Scientist: The target is an Hpt domain-containing protein from Novosphingopyxis: MSFLDKGEPALAVPLLDAEQTEQLLQTTGFEAFSGFMAGFVGELENRPAIIAEQWTLGDHAAARASAHYLKGPALTIGAARIAALCESIERGDEDRSQRLIGLLQEAAEETGRAVRALIAL

The starting design is a 69-residue minibinder: SSSEEMREAAREAADRNAASASPEERELLRKTLEAAAGGPEDWYYFWKYLREYLELVRERERRERRRRR

In silico complex, binder last:
Amino acid sequence: MSFLDKGEPALAVPLLDAEQTEQLLQTTGFEAFSGFMAGFVGELENRPAIIAEQWTLGDHAAARASAHYLKGPALTIGAARIAALCESIERGDEDRSQRLIGLLQEAAEETGRAVRALIAL
Amino acid sequence: SSSEEMREAAREAADRNAASASPEERELLRKTLEAAAGGPEDWYYFWKYLREYLELVRERERRERRRRR
Repeated sequence: MSFLDKGEPALAVPLLDAEQTEQLLQTTGFEAFSGFMAGFVGELENRPAIIAEQWTLGDHAAARASAHYLKGPALTIGAARIAALCESIERGDEDRSQRLIGLLQEAAEETGRAVRALIAL
Repeated sequence: SSSEEMREAAREAADRNAASASPEERELLRKTLEAAAGGPEDWYYFWKYLREYLELVRERERRERRRRR
């Protein structure tokens, strides 16, 4: 691990689980795969900011619920780091959650770029 | 919209896999498409059923690879 991600196991997880993303592609065909991935990218453009705002406003229960709902699609498409961060936010204590939410926003940007490159948008 | 794109994607996946699908796979796809038709508030169930479907397909493909060896 680099010194920047010391103490956060989720950062050792790759952005995308290649086996899982390839399985989705093989199961659905490229056009359906691209549709699912585009839908997920749309969620990444909004959901992490919503989580951050809910946390800042003190509605921690809403922030955890929003992390839970983002975790599902992340697991489905193989966005492994997003899923790990959402799990940690959902189950983490309040001391860690603000840092984890910041890491989620960064991972969302990185994952969005990776997915766009994968589907050649 | 994202919901419309995901509904189309699920329908295409169902068509692609229809001939090979087990009864359990067909039922999970049916539930996935029903959740997709229900709009954004059913999104949790859409992704849940889709993931379960993909796991069954992965298990079937592993069995088929073993038999072909």

Where do they meet?

Colleague: The site is mostly helical. Binder helix 1 lies along the target from Q26 to F36, while helix 3 reaches target L24, T27, F36 and a patch running from H68 to I77. All structures and binding effects discussed here are computed, not measured.

Scientist: What does G38K do in the binder's loop?

Colleague: It ranks lower than the starting design. Binder G38 has no stable contact with the target, and the mutant cannot be placed reliably, so contacts offer no explanation. The loop may need glycine's backbone freedom.

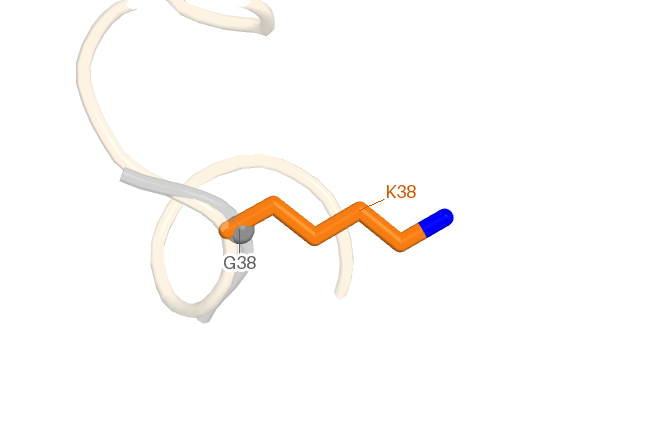
G38K is overlaid on the earlier pose, old residue gray and new orange, with no target residue (blue in other close-ups) near enough to draw. These views use one predicted model apiece and draw its polar contacts as dashes; the text goes by what most predictions agree on, which may be fewer bonds.

Scientist: And E12L, in helix 1?

Colleague: That is expected to enhance affinity greatly, and the mutant becomes the parent sequence on which we build. Binder E12 hydrogen-bonds to the backbone of target A32 but sits near the like charge of target E31. Leucine gives up the bond and rests against E31, probably relieving repulsion. Binder M6, A13 and P40 also gain contacts with target G39, F36 and Y69, respectively.

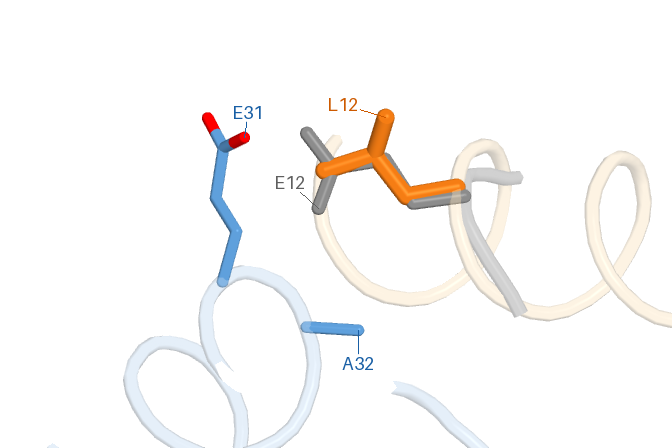
E12L is shown with target E31 and A32.

Scientist: How does W47I fare in helix 3?

Colleague: Predicted binding is sharply reduced. Binder W47 lies against target F36, P73, T76 and I77, with a backbone hydrogen bond to T76. The mutant's pose is uncertain, but a short, branched isoleucine plausibly cannot span this largely hydrophobic patch.

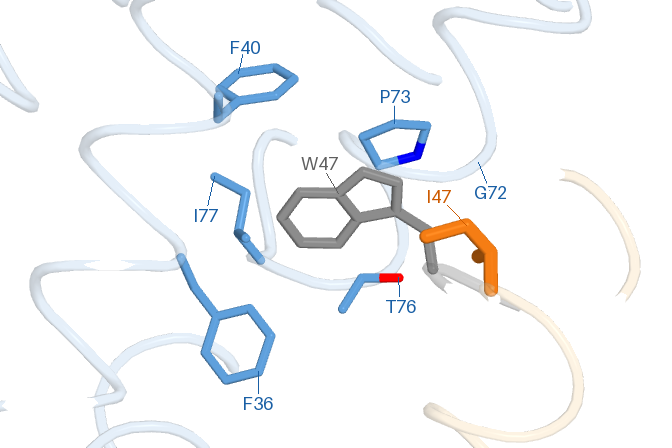
W47I appears among target F36, F40, P73, T76 and I77.

Scientist: What about Y44E, a turn earlier?

Colleague: It is predicted to weaken binding. Binder Y44 touches target H68 and Y69 and hydrogen-bonds to H68. Glutamate keeps only the Y69 contact, and binder P40 loses its backbone bond to that residue. An aromatic ring seems to suit these two target rings better than a carboxylate.

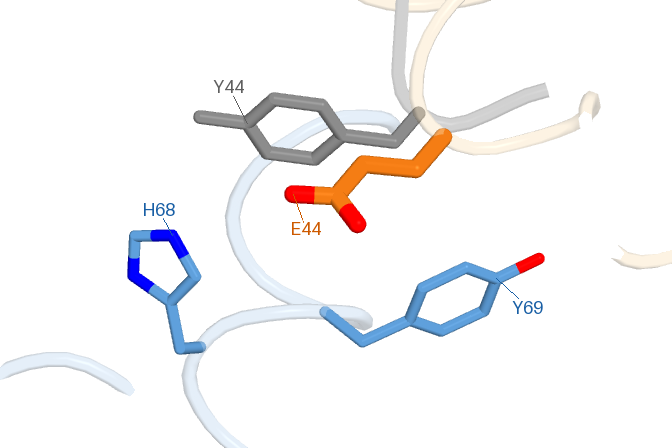
Y44E is drawn beside target H68 and Y69.

Scientist: Back in helix 1, what happens with L12F?

Colleague: The mutant ranks far lower. Both side chains touch target E31, but with phenylalanine, binder A13, P40 and L54 lose contacts with target F36, Y69 and Q23. Removing the charge is apparently insufficient: the rigid ring may disturb how the binder sits, whereas leucine fits.

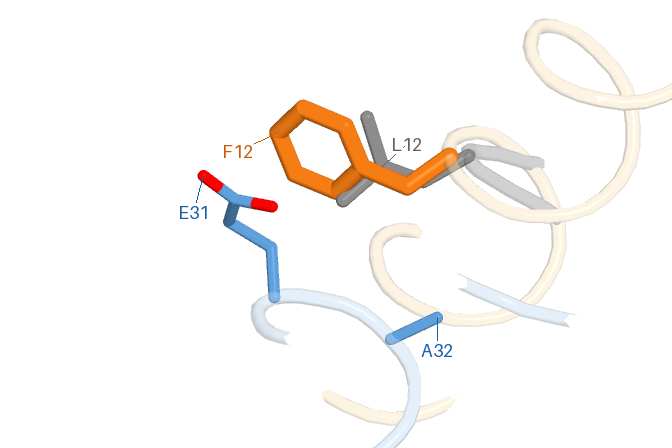
L12F is shown next to target E31 and A32.

Scientist: And E5A, near the start of that helix?

Colleague: Predicted binding is essentially unchanged, so the parent sequence keeps E5. The glutamate only grazes target G35 and A38, and alanine grazes G35, suggesting there is little to lose here.

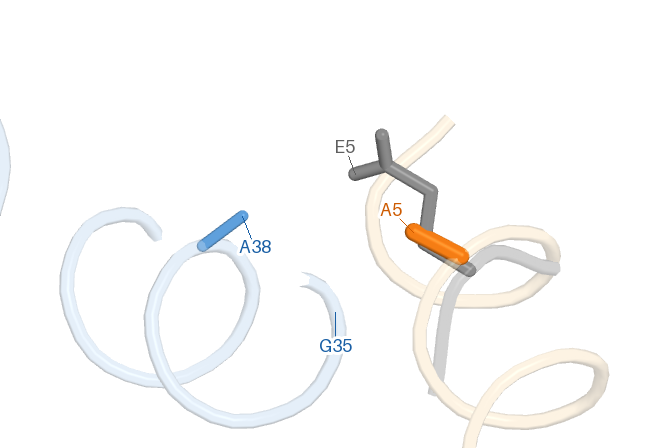
E5A appears with target G35 and A38.

Scientist: What does Y44M do?

Colleague: It is expected to reduce affinity. Methionine loses tyrosine's packing and hydrogen bond with target H68 and scarcely reaches target Y69. Taken with the glutamate mutant, this suggests that a flexible chain, charged or hydrophobic, substitutes poorly for the ring and its hydroxyl.

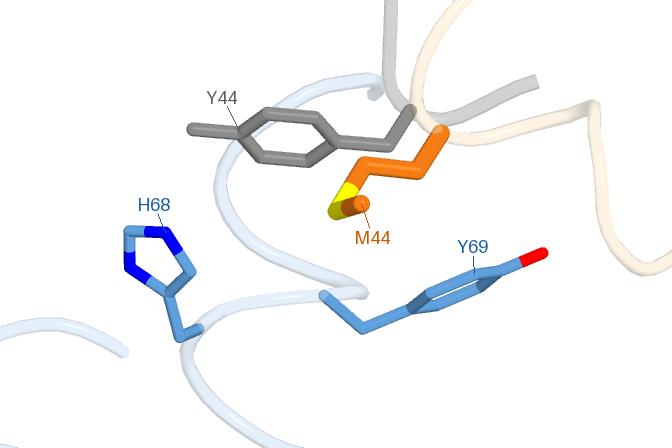
Y44M is displayed with target H68 and Y69.

Scientist: How about A9I, in helix 1?

Colleague: That replacement is predicted to be harmful. Isoleucine meets target A32, G35 and F36, just as alanine does. However, binder M6 shifts from target G39 to F36, and binder Y53 and L54 lose interactions with target T27 and Q23. Extra bulk where the helices approach closely may push the binder out of position.

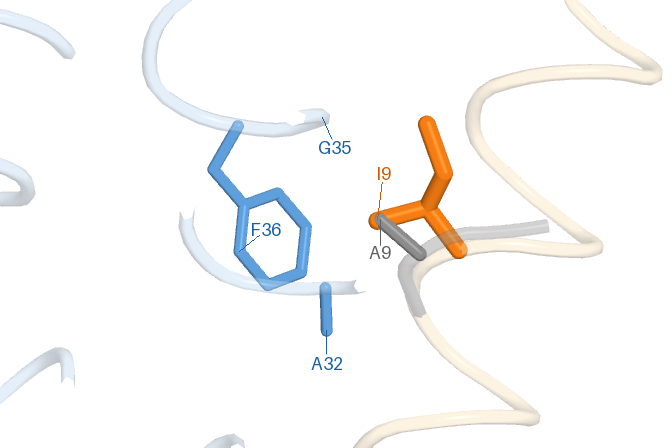
A9I is drawn against target A32, G35 and F36.

Scientist: What is the prediction for W47Y?

Colleague: Predicted binding is improved, making this the parent sequence. Tyrosine retains tryptophan's contacts, adds packing against target F40, and hydrogen-bonds to the backbone of target F36 and F40. It seems to cover the hydrophobic patch while offering a hydroxyl to nearby backbone groups. That apparently outweighs the loss of hydrogen bonds from binder P40 and Y44 to target Y69 and H68.

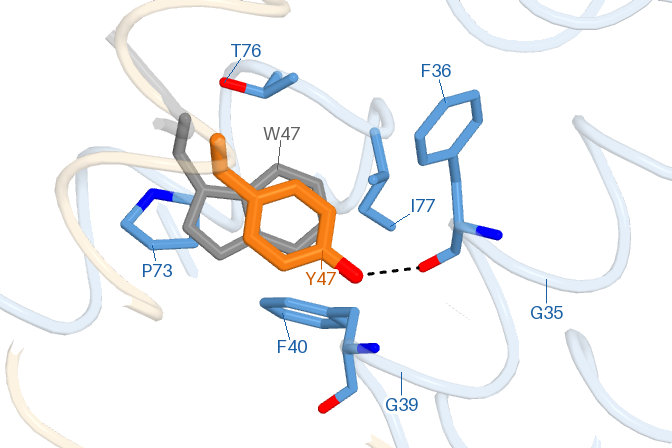
W47Y is shown amid target F36, F40, P73, T76 and I77.

Scientist: And A13V, in helix 1?

Colleague: It ranks lower. Valine keeps alanine's contacts with target T28 and F36, but neighbouring binder residues A9 and L12 lose theirs with target G35 and A32. The branched side chain may hold this stretch of helix away from the target.

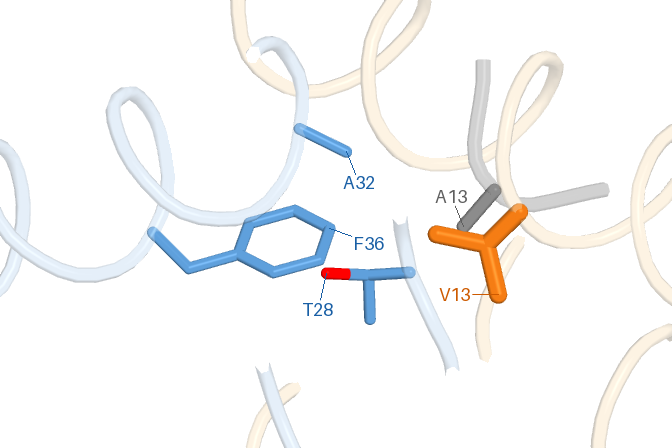
A13V appears beside target T28, A32 and F36.

Scientist: Farther along helix 3, what does V57S do?

Colleague: It is predicted to weaken binding. Binder V57 rests against target T27, which serine hardly reaches. No other contact changes, so the likely cost is lost nonpolar packing against the threonine.

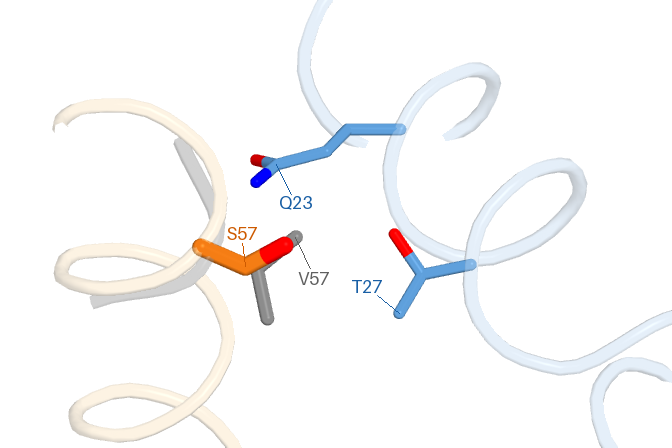
V57S is drawn with target Q23 and T27.

Scientist: What about the double replacement E5R/A9G in helix 1?

Colleague: The pair is predicted to strengthen binding, and both enter the parent sequence. Binder R5 remains peripheral, brushing target S34 as well as G35 and A38. Binder G9 trades alanine's packing for light contact with target A32 and F36. Elsewhere, binder W43 gains a hydrogen bond to the backbone of target G39 and packing against Y69, although binder L12 and A13 lose some contact.

Glycine may let the helix settle differently, and arginine may suit the acidic target better than glutamate. Neither replacement appears alone, so neither can take the credit.

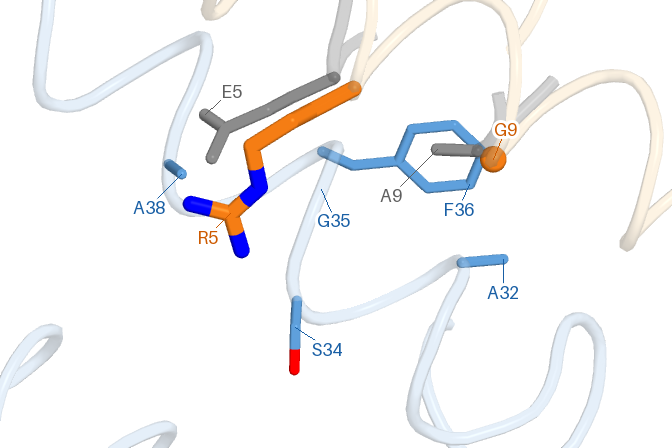
E5R/A9G is shown with target A32, S34, G35, F36 and A38.

Scientist: In this background, what happens with Y47W?

Colleague: Restoring tryptophan is expected to reduce affinity. It touches the same hydrophobic patch but lacks tyrosine's hydrogen bonds to the backbone of target F36 and F40, and binder W43 loses contacts too. This supports the idea that the hydroxyl contributes something beyond aromatic packing.

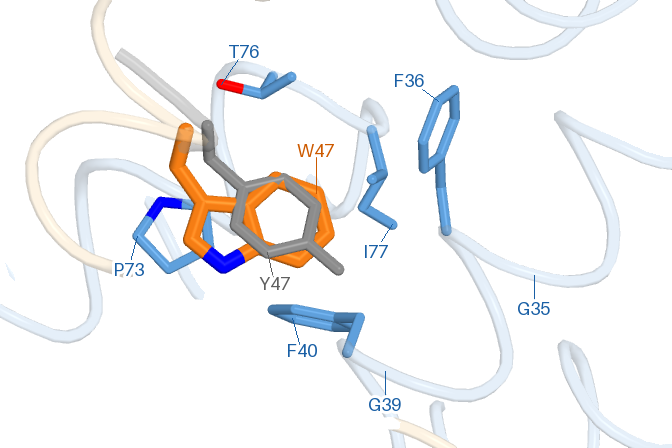
Y47W appears among target F36, F40, P73, T76 and I77.

Scientist: How does M6F fare, in helix 1?

Colleague: Predicted binding is reduced. Methionine lies over target G39, whereas phenylalanine meets target F36. Binder Y47 loses its packing against target F36 and F40, and binder W43 loses its bond to G39. The new ring may compete for surface that helix 3 already uses.

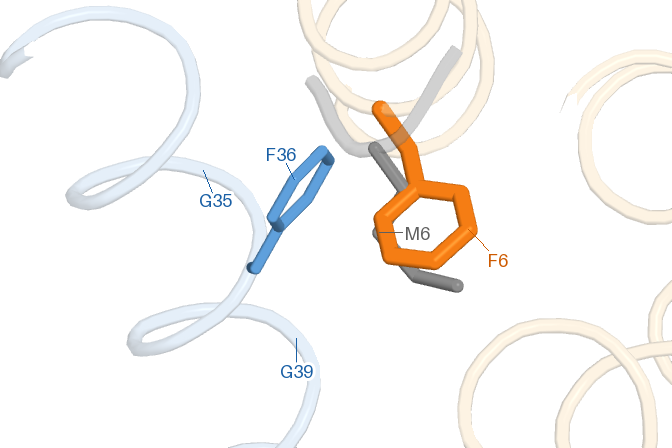
M6F is displayed with target G35, F36 and G39.

Scientist: And M6I/R51S, spanning helices 1 and 3?

Colleague: This mutant ranks lower. Isoleucine only skims target G35, F36 and G39, while serine keeps arginine's contact with target T76 but loses L75. Binder W43 and Y47 also lose interactions. Both new side chains have less reach, and either or both could be responsible.

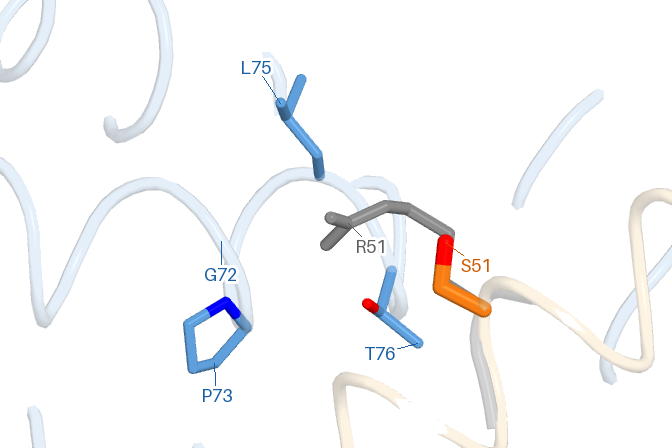
R51S is drawn with target G72, P73, L75 and T76.

Scientist: What does W43I do in helix 3?

Colleague: It is predicted to be harmless, but offers no clear gain, so W43 stays. Tryptophan touches target F40, E43, Y69 and P73 and bonds to the G39 backbone, whereas isoleucine keeps only E43. Binder Y44 regains its hydrogen bond to target H68, which may compensate, but the contacts don't fully explain the tolerance.

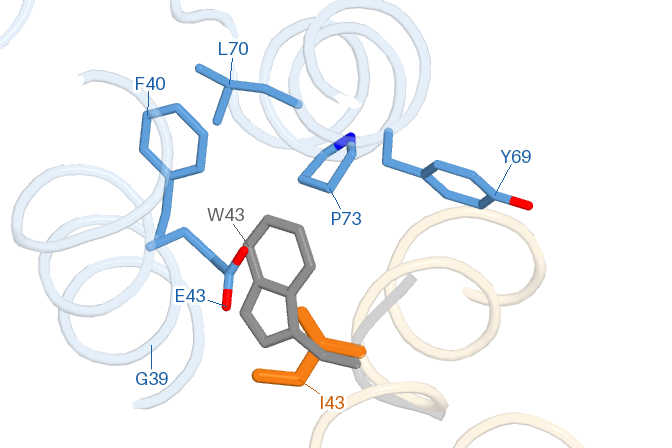
W43I is shown with target G39, F40, E43, Y69 and P73.

Scientist: And N17S, in helix 1?

Colleague: That is predicted to weaken binding severely. Binder N17 hydrogen-bonds to the backbone of target T27, while serine makes no lasting target contact. Although also polar, serine is probably too short to make that bond.

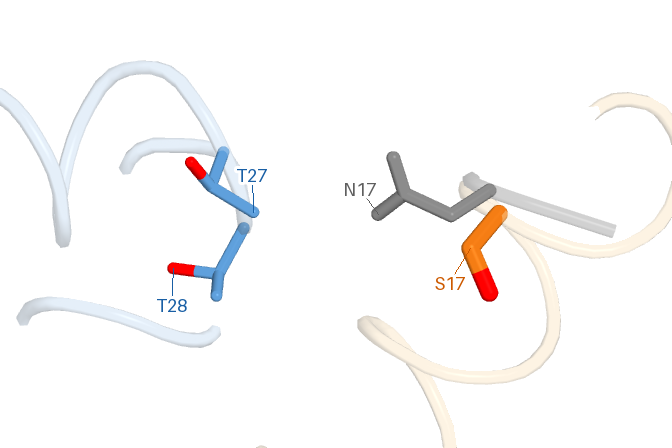
N17S appears beside target T27 and T28.

Scientist: Which design ranks highest overall?

Colleague: The one carrying E5R/A9G/E12L/W47Y. It ranks far higher than the start, and its interface is predicted with confidence.

Its sequence is: SSSERMREGARLAADRNAASASPEERELLRKTLEAAAGGPEDWYYFYKYLREYLELVRERERRERRRRR

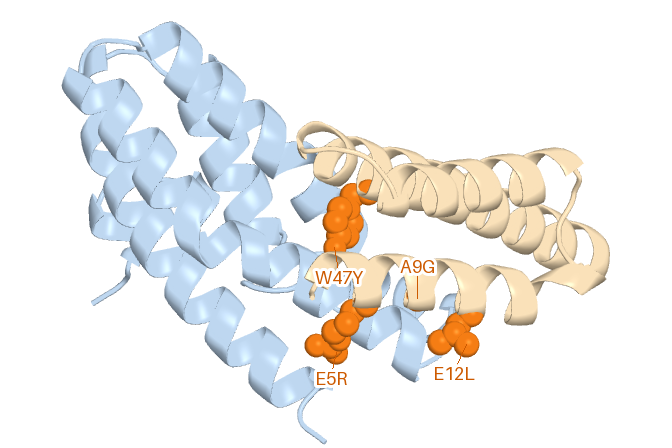
The whole final complex shows the target in pale blue and the binder in pale orange, with side chains that differ from the start as orange spheres.

Scientist: So what does this target want from a binder?

Colleague: In helix 3, the predictions favor an aromatic residue at binder position 47 against target F36, F40, P73, T76 and I77, preferably tyrosine, which also bonds to the target backbone. They favor tyrosine at 44 beside target Y69, and valine at 57 against target T27. Binder F46, L50, R51, L54 and R58 extend this face, though none is varied alone. Position 43 accepts isoleucine as well as tryptophan.

In helix 1, they favor asparagine at 17 to reach the backbone of target T27, and a medium-sized, uncharged leucine at 12 beside target E31. Methionine suits position 6, and small residues suit 9 and 13, with G9 favored in combination with R5.

They argue against glutamate or phenylalanine at binder position 12, phenylalanine at 6, branched bulk at 9 or 13, and lysine in place of the loop's G38. Removing the ring at 44 or 47, or shortening 17 or 57 to serine, is also expected to reduce affinity.